Designing a minibinder against a PadR regulator domain

A tryptophan on one of the target's strands is the most distinctive residue of this site, which also includes several tyrosines and a loop with consecutive prolines. The target is the transcription regulator PadR N-terminal domain-containing protein from Deinococcus, and the binder is a helical minibinder of 93 residues.

Target sequence: MARVPHTSPHTRAVLAALLAAYPAHRYGYDLSKQTELKSGTLYPILQRLHEQGYLVAEWEASPHAGKPPRHIYRLTEDGLRLAREQRGENQRLRLKGALA

Starting binder sequence: GPSPEEAYRAALRLAAETARRYGPAAGRAAAERIRKLPLSQGELARFLAEQRARVLERLPDGERDEFVEQVRKLSPSMLFGYLTHEIDWFDDQ

Predicted complex (target, then binder):
Amino acid sequence: MARVPHTSPHTRAVLAALLAAYPAHRYGYDLSKQTELKSGTLYPILQRLHEQGYLVAEWEASPHAGKPPRHIYRLTEDGLRLAREQRGENQRLRLKGALA
Amino acid sequence: GPSPEEAYRAALRLAAETARRYGPAAGRAAAERIRKLPLSQGELARFLAEQRARVLERLPDGERDEFVEQVRKLSPSMLFGYLTHEIDWFDDQ
Repeated sequence: MARVPHTSPHTRAVLAALLAAYPAHRYGYDLSKQTELKSGTLYPILQRLHEQGYLVAEWEASPHAGKPPRHIYRLTEDGLRLAREQRGENQRLRLKGALA
Repeated sequence: GPSPEEAYRAALRLAAETARRYGPAAGRAAAERIRKLPLSQGELARFLAEQRARVLERLPDGERDEFVEQVRKLSPSMLFGYLTHEIDWFDDQ
């Protein structure tokens, strides 16, 4: 087994959503909507991917005082490669769903 | 409320406590991200404390133990993201 993260269906969904936005970022709330994963499932996945070097977590600056920062997420080069490798599985699964 | 410098230092203490609970790498990452925030230094620690309290206040009693467990497992940067996400979800119209 390679030392890449365990690629559960949930992890593949998160990678697919990040890949679709590449090179743009995604806010976690938007990822949650796109993947249909609740925050309690989503954020442990984001943490694992971040710890293993597959994504970066950045702050979205507000130009106005008092507005809260947002965490935004983007794939690294390694994350891009992983997401593309998983895309065949995700596309196969999505095609199956679309044809059903 | 606290001055910007006091709030920033409080946020760094939160990062240090995060390191104690979740490991030194998590604490260093949190501290580095906090120091680079464009948001006023004076508002960050208040923001984090307010977001944690707001989520706890809105959760049904039966869900609080699960929330505390998730908060314990997340790195400081992911915790910030998780808390702000939860508030936006509760506030969503």

Structures and outcomes alike are computed rather than measured, with each mutation's effect inferred from a prediction of the complex. Every design is compared with the parent sequence, meaning the best one so far.

Problem: What does G81V do, adding a branched side chain to the binder's fifth helix?

Solution: It is computed to be strongly unfavorable. The backbone of Gly81 hydrogen-bonds to target Tyr43, whereas the valine design has no reliable placement on the target. The helix probably lies too close to the surface to admit valine.

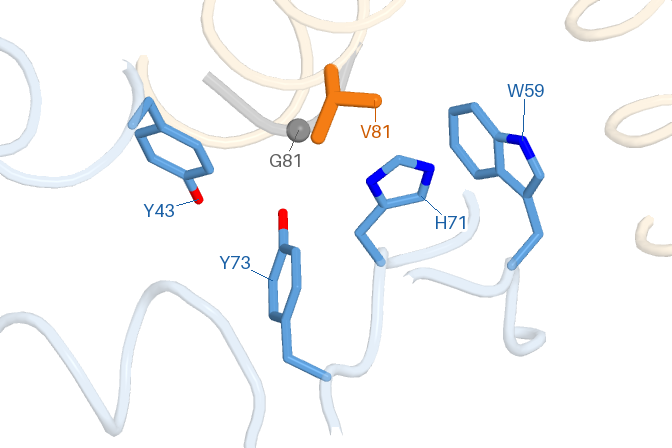
G81V, with the old residue in gray, the new in orange, and target Tyr43, Trp59, His71 and Tyr73 in blue. In every panel, a dashed line is a polar contact in that particular model; the discussion ignores those that don't recur across predictions.

Problem: How does F47L, in the binder's third helix, fare?

Solution: This mutation is computed to be strongly favorable and enters the parent sequence. Phe47 rests against target Pro68, while leucine makes no consistent contact. The binder shifts: its Leu74 reaches target Gln47, its Met78 meets His71, and its Asp91 forms a salt bridge with Lys67, although its Leu37 leaves Pro69. Removing the ring may let the rest of the interface settle better.

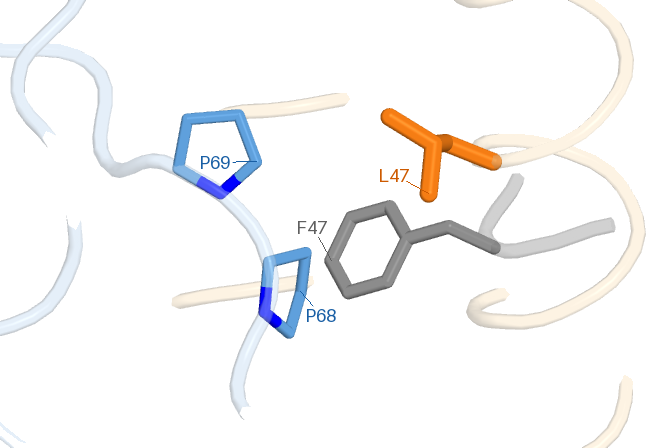
F47L beside target Pro68 and Pro69.

Problem: What follows when Y8W enlarges an aromatic side chain in the binder's first helix?

Solution: The computed effect is very unfavorable. Tyr8 lies against target Pro69, but with tryptophan the prediction finds no dependable complex. The larger ring may crowd the target's loop.

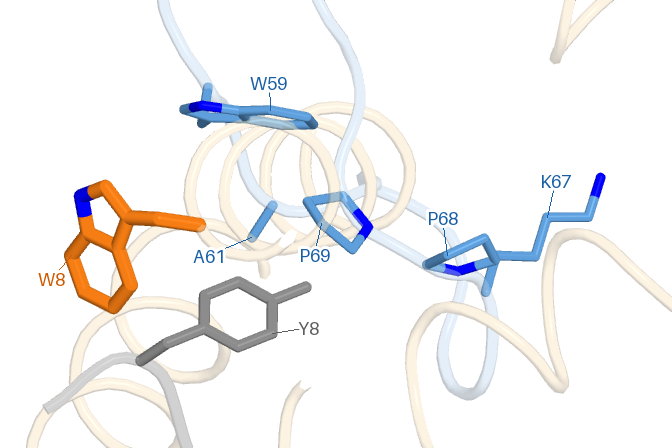
Y8W overlaid on the earlier pose, with target Trp59, Ala61, Lys67, Pro68 and Pro69.

Problem: How does the binder's fifth helix respond to G81L?

Solution: Leucine is computed to be highly unfavorable. In this parent sequence Gly81 only grazes target Tyr43, His71 and Tyr73, and the mutation leaves the binder's placement uncertain. Branching farther from the backbone than valine apparently does not relieve the crowding.

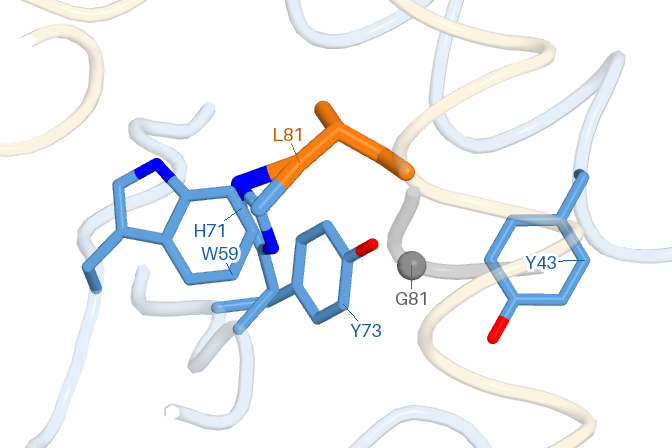
G81L among target Tyr43, Trp59, His71 and Tyr73.

Problem: What comes of M78F, near the start of the binder's fifth helix?

Solution: The design is computed to be favorable and becomes the parent sequence. Met78 nestles among target Leu46, Gln47, His50, His71 and Tyr73. Phenylalanine keeps all these neighbors and adds Ala57, suggesting that a broad, rigid ring fills this pocket better than a flexible chain.

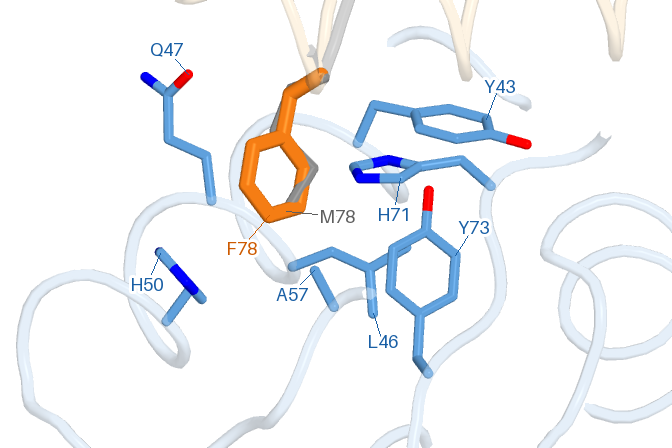
M78F with target Leu46, Gln47, His50, Ala57, His71 and Tyr73.

Problem: What happens when G81D puts a carboxylate on the same binder helix?

Solution: It is computed to be unfavorable. Where glycine makes only glancing contact, aspartate presses on target Tyr43 and His71 and hydrogen-bonds to Tyr73 and the His71 backbone. But the binder moves, losing the packing of its Leu39 on target Trp59 and its Asp92 on Tyr29, along with its Ser77 backbone bond to His71. The local gains seem not to repay the displacement.

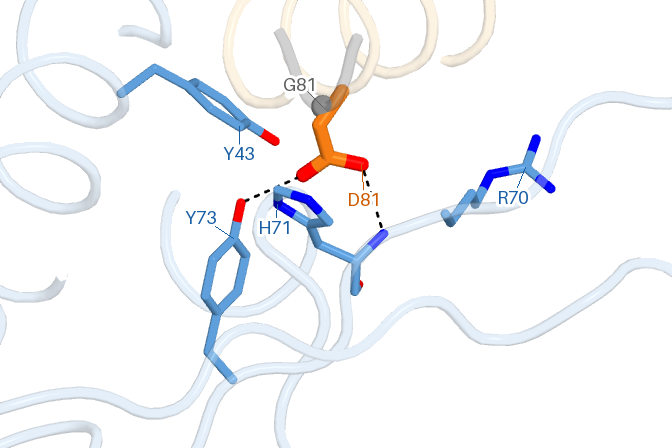
G81D near target Tyr43, Arg70, His71 and Tyr73.

Problem: How does an aromatic ring do at that binder position, in G81Y?

Solution: The result is computed to be strongly unfavorable. Glycine's light contacts with target Tyr43, His71 and Tyr73 give way to an uncertain complex. Aromatic neighbors can offer stacking, but there is probably no room here for another ring.

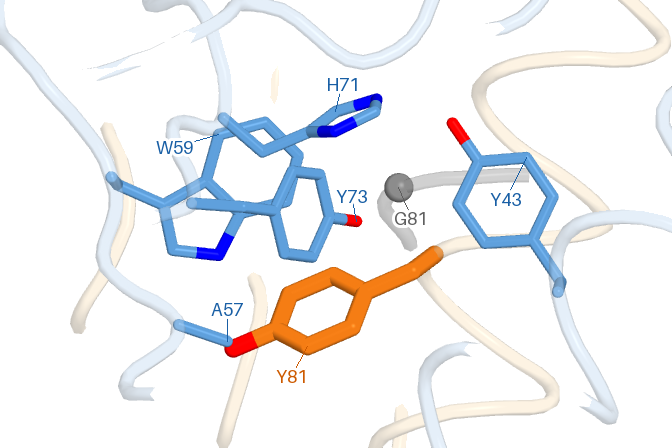
G81Y with target Tyr43, Ala57, Trp59, His71 and Tyr73.

Problem: What is the effect of H85S, a turn farther along the binder's fifth helix?

Solution: Serine is computed to be very unfavorable. His85 fits against target Tyr29, Ser39 and Tyr43 and hydrogen-bonds to Tyr43, and without it no convincing arrangement emerges. Serine is also polar, but is likely too short to supply the same packing and bonding.

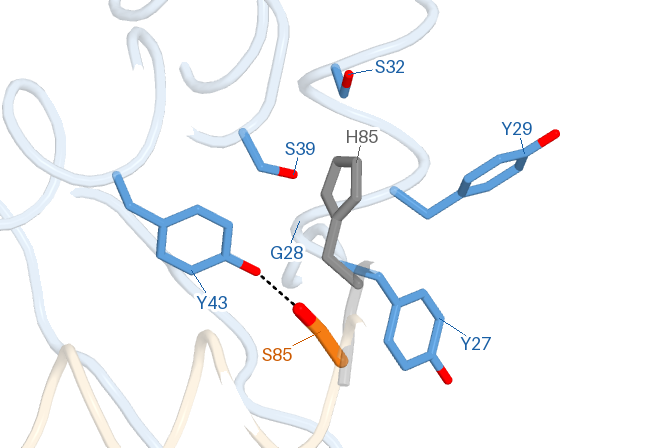
H85S facing target Tyr27, Tyr29, Ser39 and Tyr43.

Problem: Does D92L, near the binder's C-terminus, help or hurt?

Solution: It is computed to be highly unfavorable. Asp92 both touches and hydrogen-bonds to target Tyr29, while the leucine design cannot be placed with confidence. A leucine side chain cannot accept a hydrogen bond, so the polar interaction may be what matters.

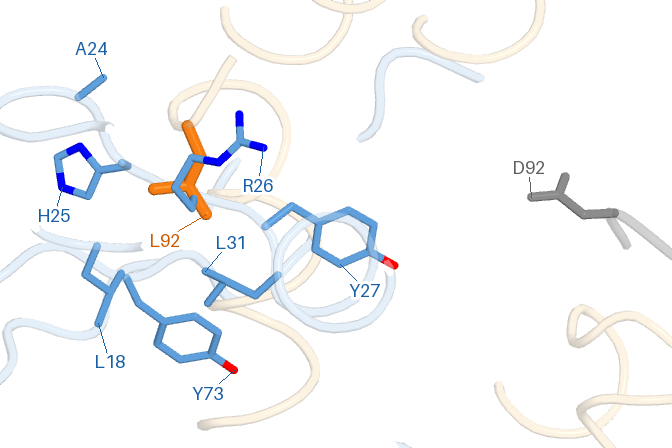
D92L superimposed on the earlier pose, with target residues including His25, Arg26 and Tyr27.

Problem: What does F80L change, trading a ring for an aliphatic side chain in the binder's fifth helix?

Solution: The trade is computed to be favorable and is carried forward in the parent sequence. Phe80 spans target Trp59, Pro68 and Pro69, whereas leucine touches only Trp59. Binder Leu37 gains a backbone-to-backbone hydrogen bond with Trp59 and binder Thr84 meets Pro68, though binder Ser77 loses its bond to His71. Less bulk may let the binder's loop approach the target strand.

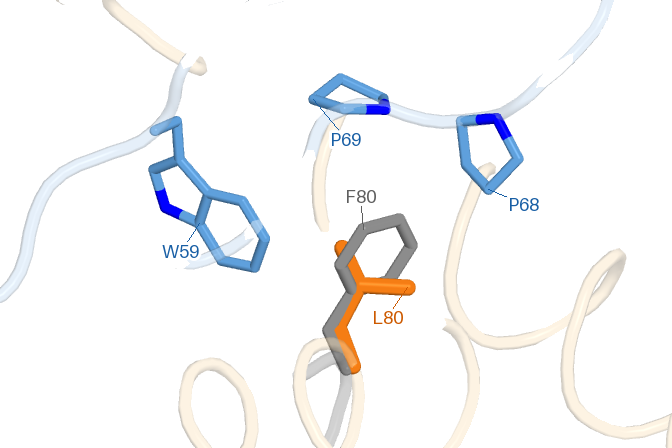
F80L next to target Trp59, Pro68 and Pro69.

Problem: How does Q51V, in the binder's third helix, turn out?

Solution: Its computed effect is strongly unfavorable. Gln51 leans on target Pro68, but valine has no lasting contact. Binder Leu47 now meets Pro68, while binder Tyr8 leaves target Ala61 and binder Arg35 loses its packing and salt bridge with Glu60. Glutamine's reach may help position the binder against this loop.

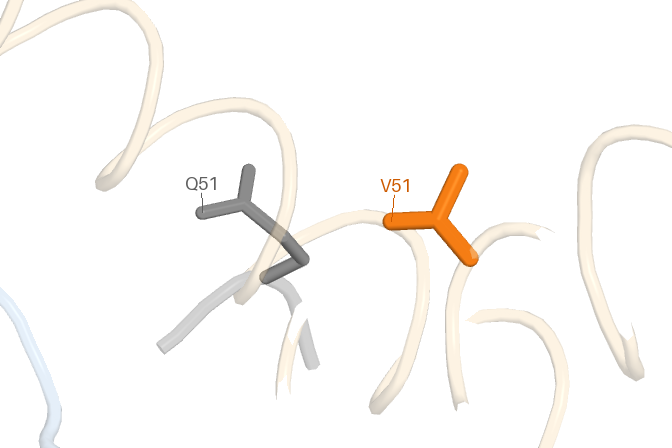
Q51V, with the old binder laid onto the new pose and no target residue near enough to draw.

Problem: What results from L80T in the binder's fifth helix?

Solution: Threonine is computed to be very unfavorable. Like leucine it touches target Trp59, but the binder shifts, parting its Tyr8 from target Ala61 and its Arg35 from Glu60. Since leucine outperforms both phenylalanine and the smaller, more polar threonine, the position appears to suit a medium-sized hydrophobic residue.

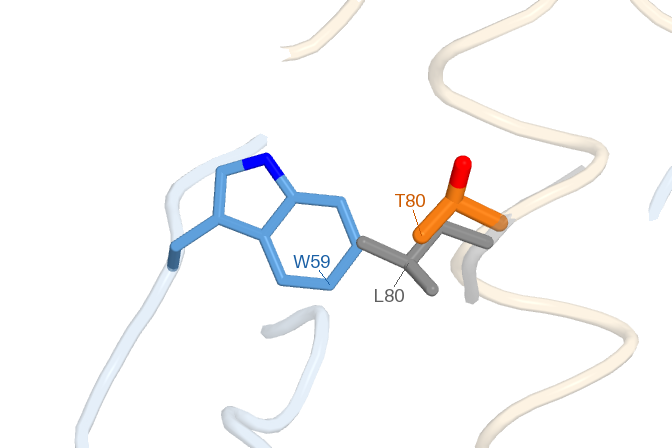
L80T alongside target Trp59.

Problem: What if Y8D places a short acidic residue in the binder's first helix?

Solution: The mutation is computed to be roughly neutral, and the parent sequence stays. Tyr8 now contacts target Ala61, while aspartate has no stable partner. That contact seems dispensable, which fits the idea that tryptophan, in an earlier parent sequence, was simply too bulky.

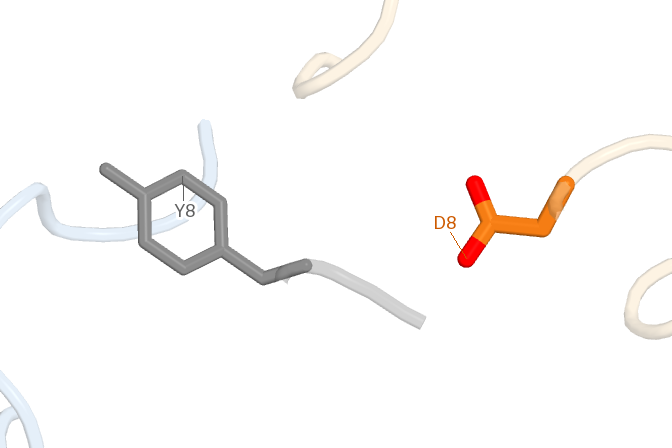
Y8D, with the old binder aligned to the new pose and no target residue within drawing range.

Problem: How does L39Q, in the loop after the binder's second helix, perform?

Solution: It is computed to be unfavorable. Leu39 sits against target Trp59, and glutamine does not maintain that contact. Binder Lys36 replaces Tyr8 against target Ala61, and binder Arg35 disengages from Glu60. The indole ring probably pairs better with a hydrocarbon than with a polar amide here.

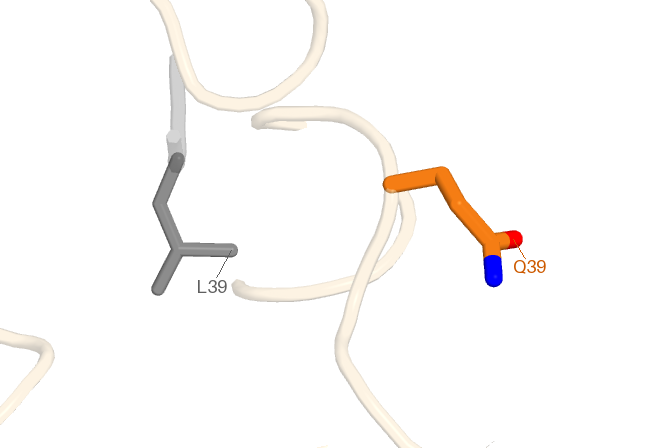
L39Q, with the old binder overlaid on the new pose and no target residue close enough to show.

Problem: What does removing a charge from the binder's fifth helix with D88A do?

Solution: The computed effect is about neutral, so alanine is not adopted. Asp88 hydrogen-bonds to target Tyr27, contacts Tyr27 and Tyr29, and forms salt bridges with Lys67 and Arg70. Alanine retains only Tyr29, and binder Arg35 stops packing against Glu60. The aspartate's interactions may barely repay the cost of taking charged groups out of water.

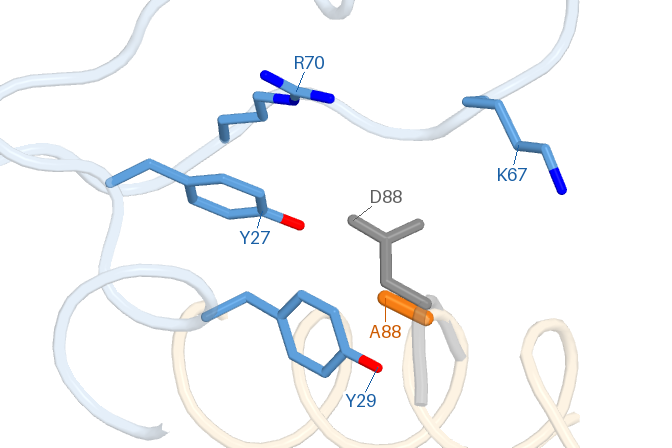
D88A with target Tyr27, Tyr29, Lys67 and Arg70.

Problem: What happens at the end of that binder helix with D92P?

Solution: Proline is computed to be strongly unfavorable. The aspartate's hydrogen bond and packing with target Tyr29 vanish, leaving only a faint contact with Lys67, and binder Asp88 loses Tyr27 and Tyr29. Like leucine, proline lacks a side-chain acceptor, and it may also distort the last helical turn.

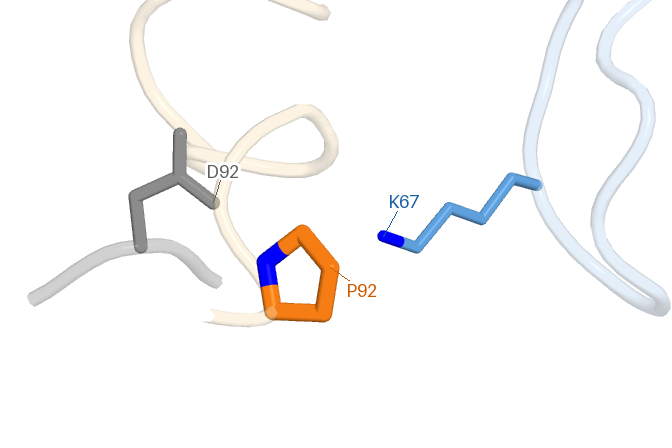
D92P near target Lys67, with the old binder laid onto the new pose.

Problem: How does S77W, early in the binder's fifth helix, affect the design?

Solution: It is computed to be highly unfavorable. Ser77 just brushes target Trp59 and His71. The new tryptophan lies against Trp59, but the binder is repositioned, with its Tyr8 leaving target Ala61 and its Arg35 leaving Glu60. The ring may act as a wedge.

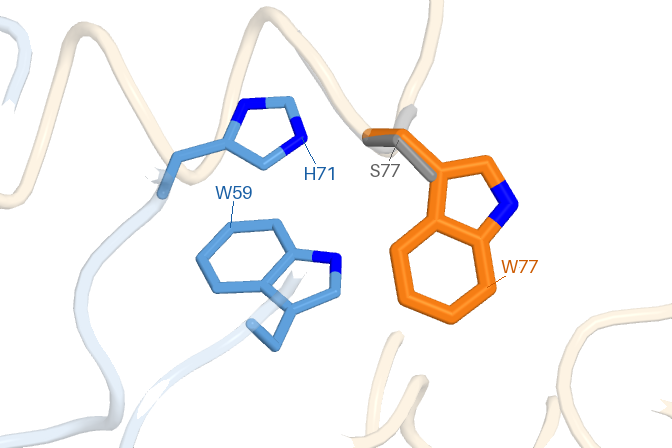
S77W beside target Trp59 and His71.

Problem: What does phenylalanine do at the same binder position, in S77F?

Solution: This too is computed to be strongly unfavorable. Phenylalanine engages far more than serine, touching target Ala57, Glu58, Trp59 and His71 and bonding to His71 through its backbone. The binder shifts and its Leu80 and Gly81 also engage His71, but its Phe78 loses His71, its Tyr8 loses Ala61, and its Leu37 loses the backbone bond to Trp59. Both aromatic replacements seem to gain local contact at the expense of the overall fit.

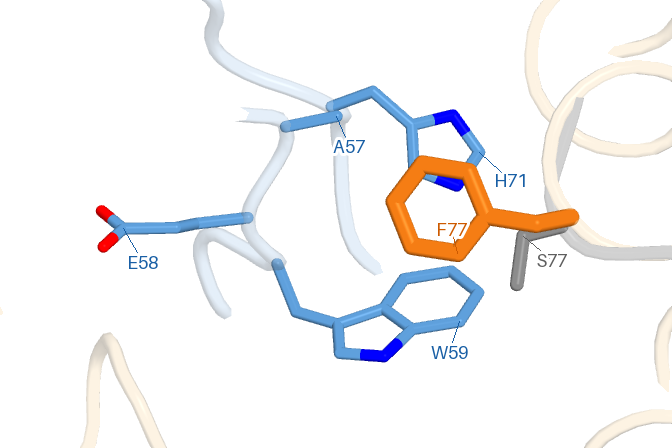
S77F among target Ala57, Glu58, Trp59 and His71.

The best design overall carries F47L, M78F and F80L. It is computed to be much more favorable than the start, and its interface is predicted with confidence.

Final binder sequence: GPSPEEAYRAALRLAAETARRYGPAAGRAAAERIRKLPLSQGELARLLAEQRARVLERLPDGERDEFVEQVRKLSPSFLLGYLTHEIDWFDDQ

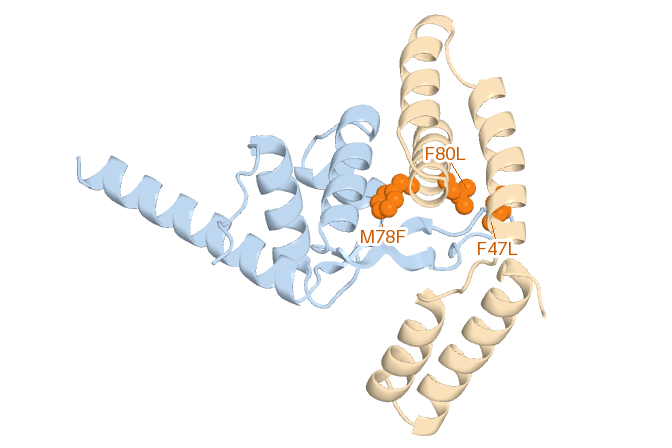
The final complex, with the target in pale blue, the binder in pale orange, and the side chains changed by F47L, M78F and F80L as orange spheres.

Against this target, the predictions favor a closely seated fifth helix. On the binder, that means phenylalanine at 78 for the pocket around target Leu46, His50 and Tyr73, histidine at 85 to pack and hydrogen-bond with target Tyr43, and aspartate at 92 as a polar partner for target Tyr29. Target Trp59 is best served by leucines at binder positions 39 and 80, accompanied by a backbone bond from binder Leu37. Beside the target's prolines, the predictions prefer leucine to phenylalanine at binder position 47 and glutamine to valine at 51.

They disfavor every replacement tried for binder Gly81, aromatic rings at 77, tryptophan at 8, and the polar residues tried at 39 and 80. Binder Tyr8 and Asp88 can each give way to a smaller residue with little computed effect. Added bulk is favored where it appears to fill an existing pocket, and disfavored where it displaces the rest of the binder.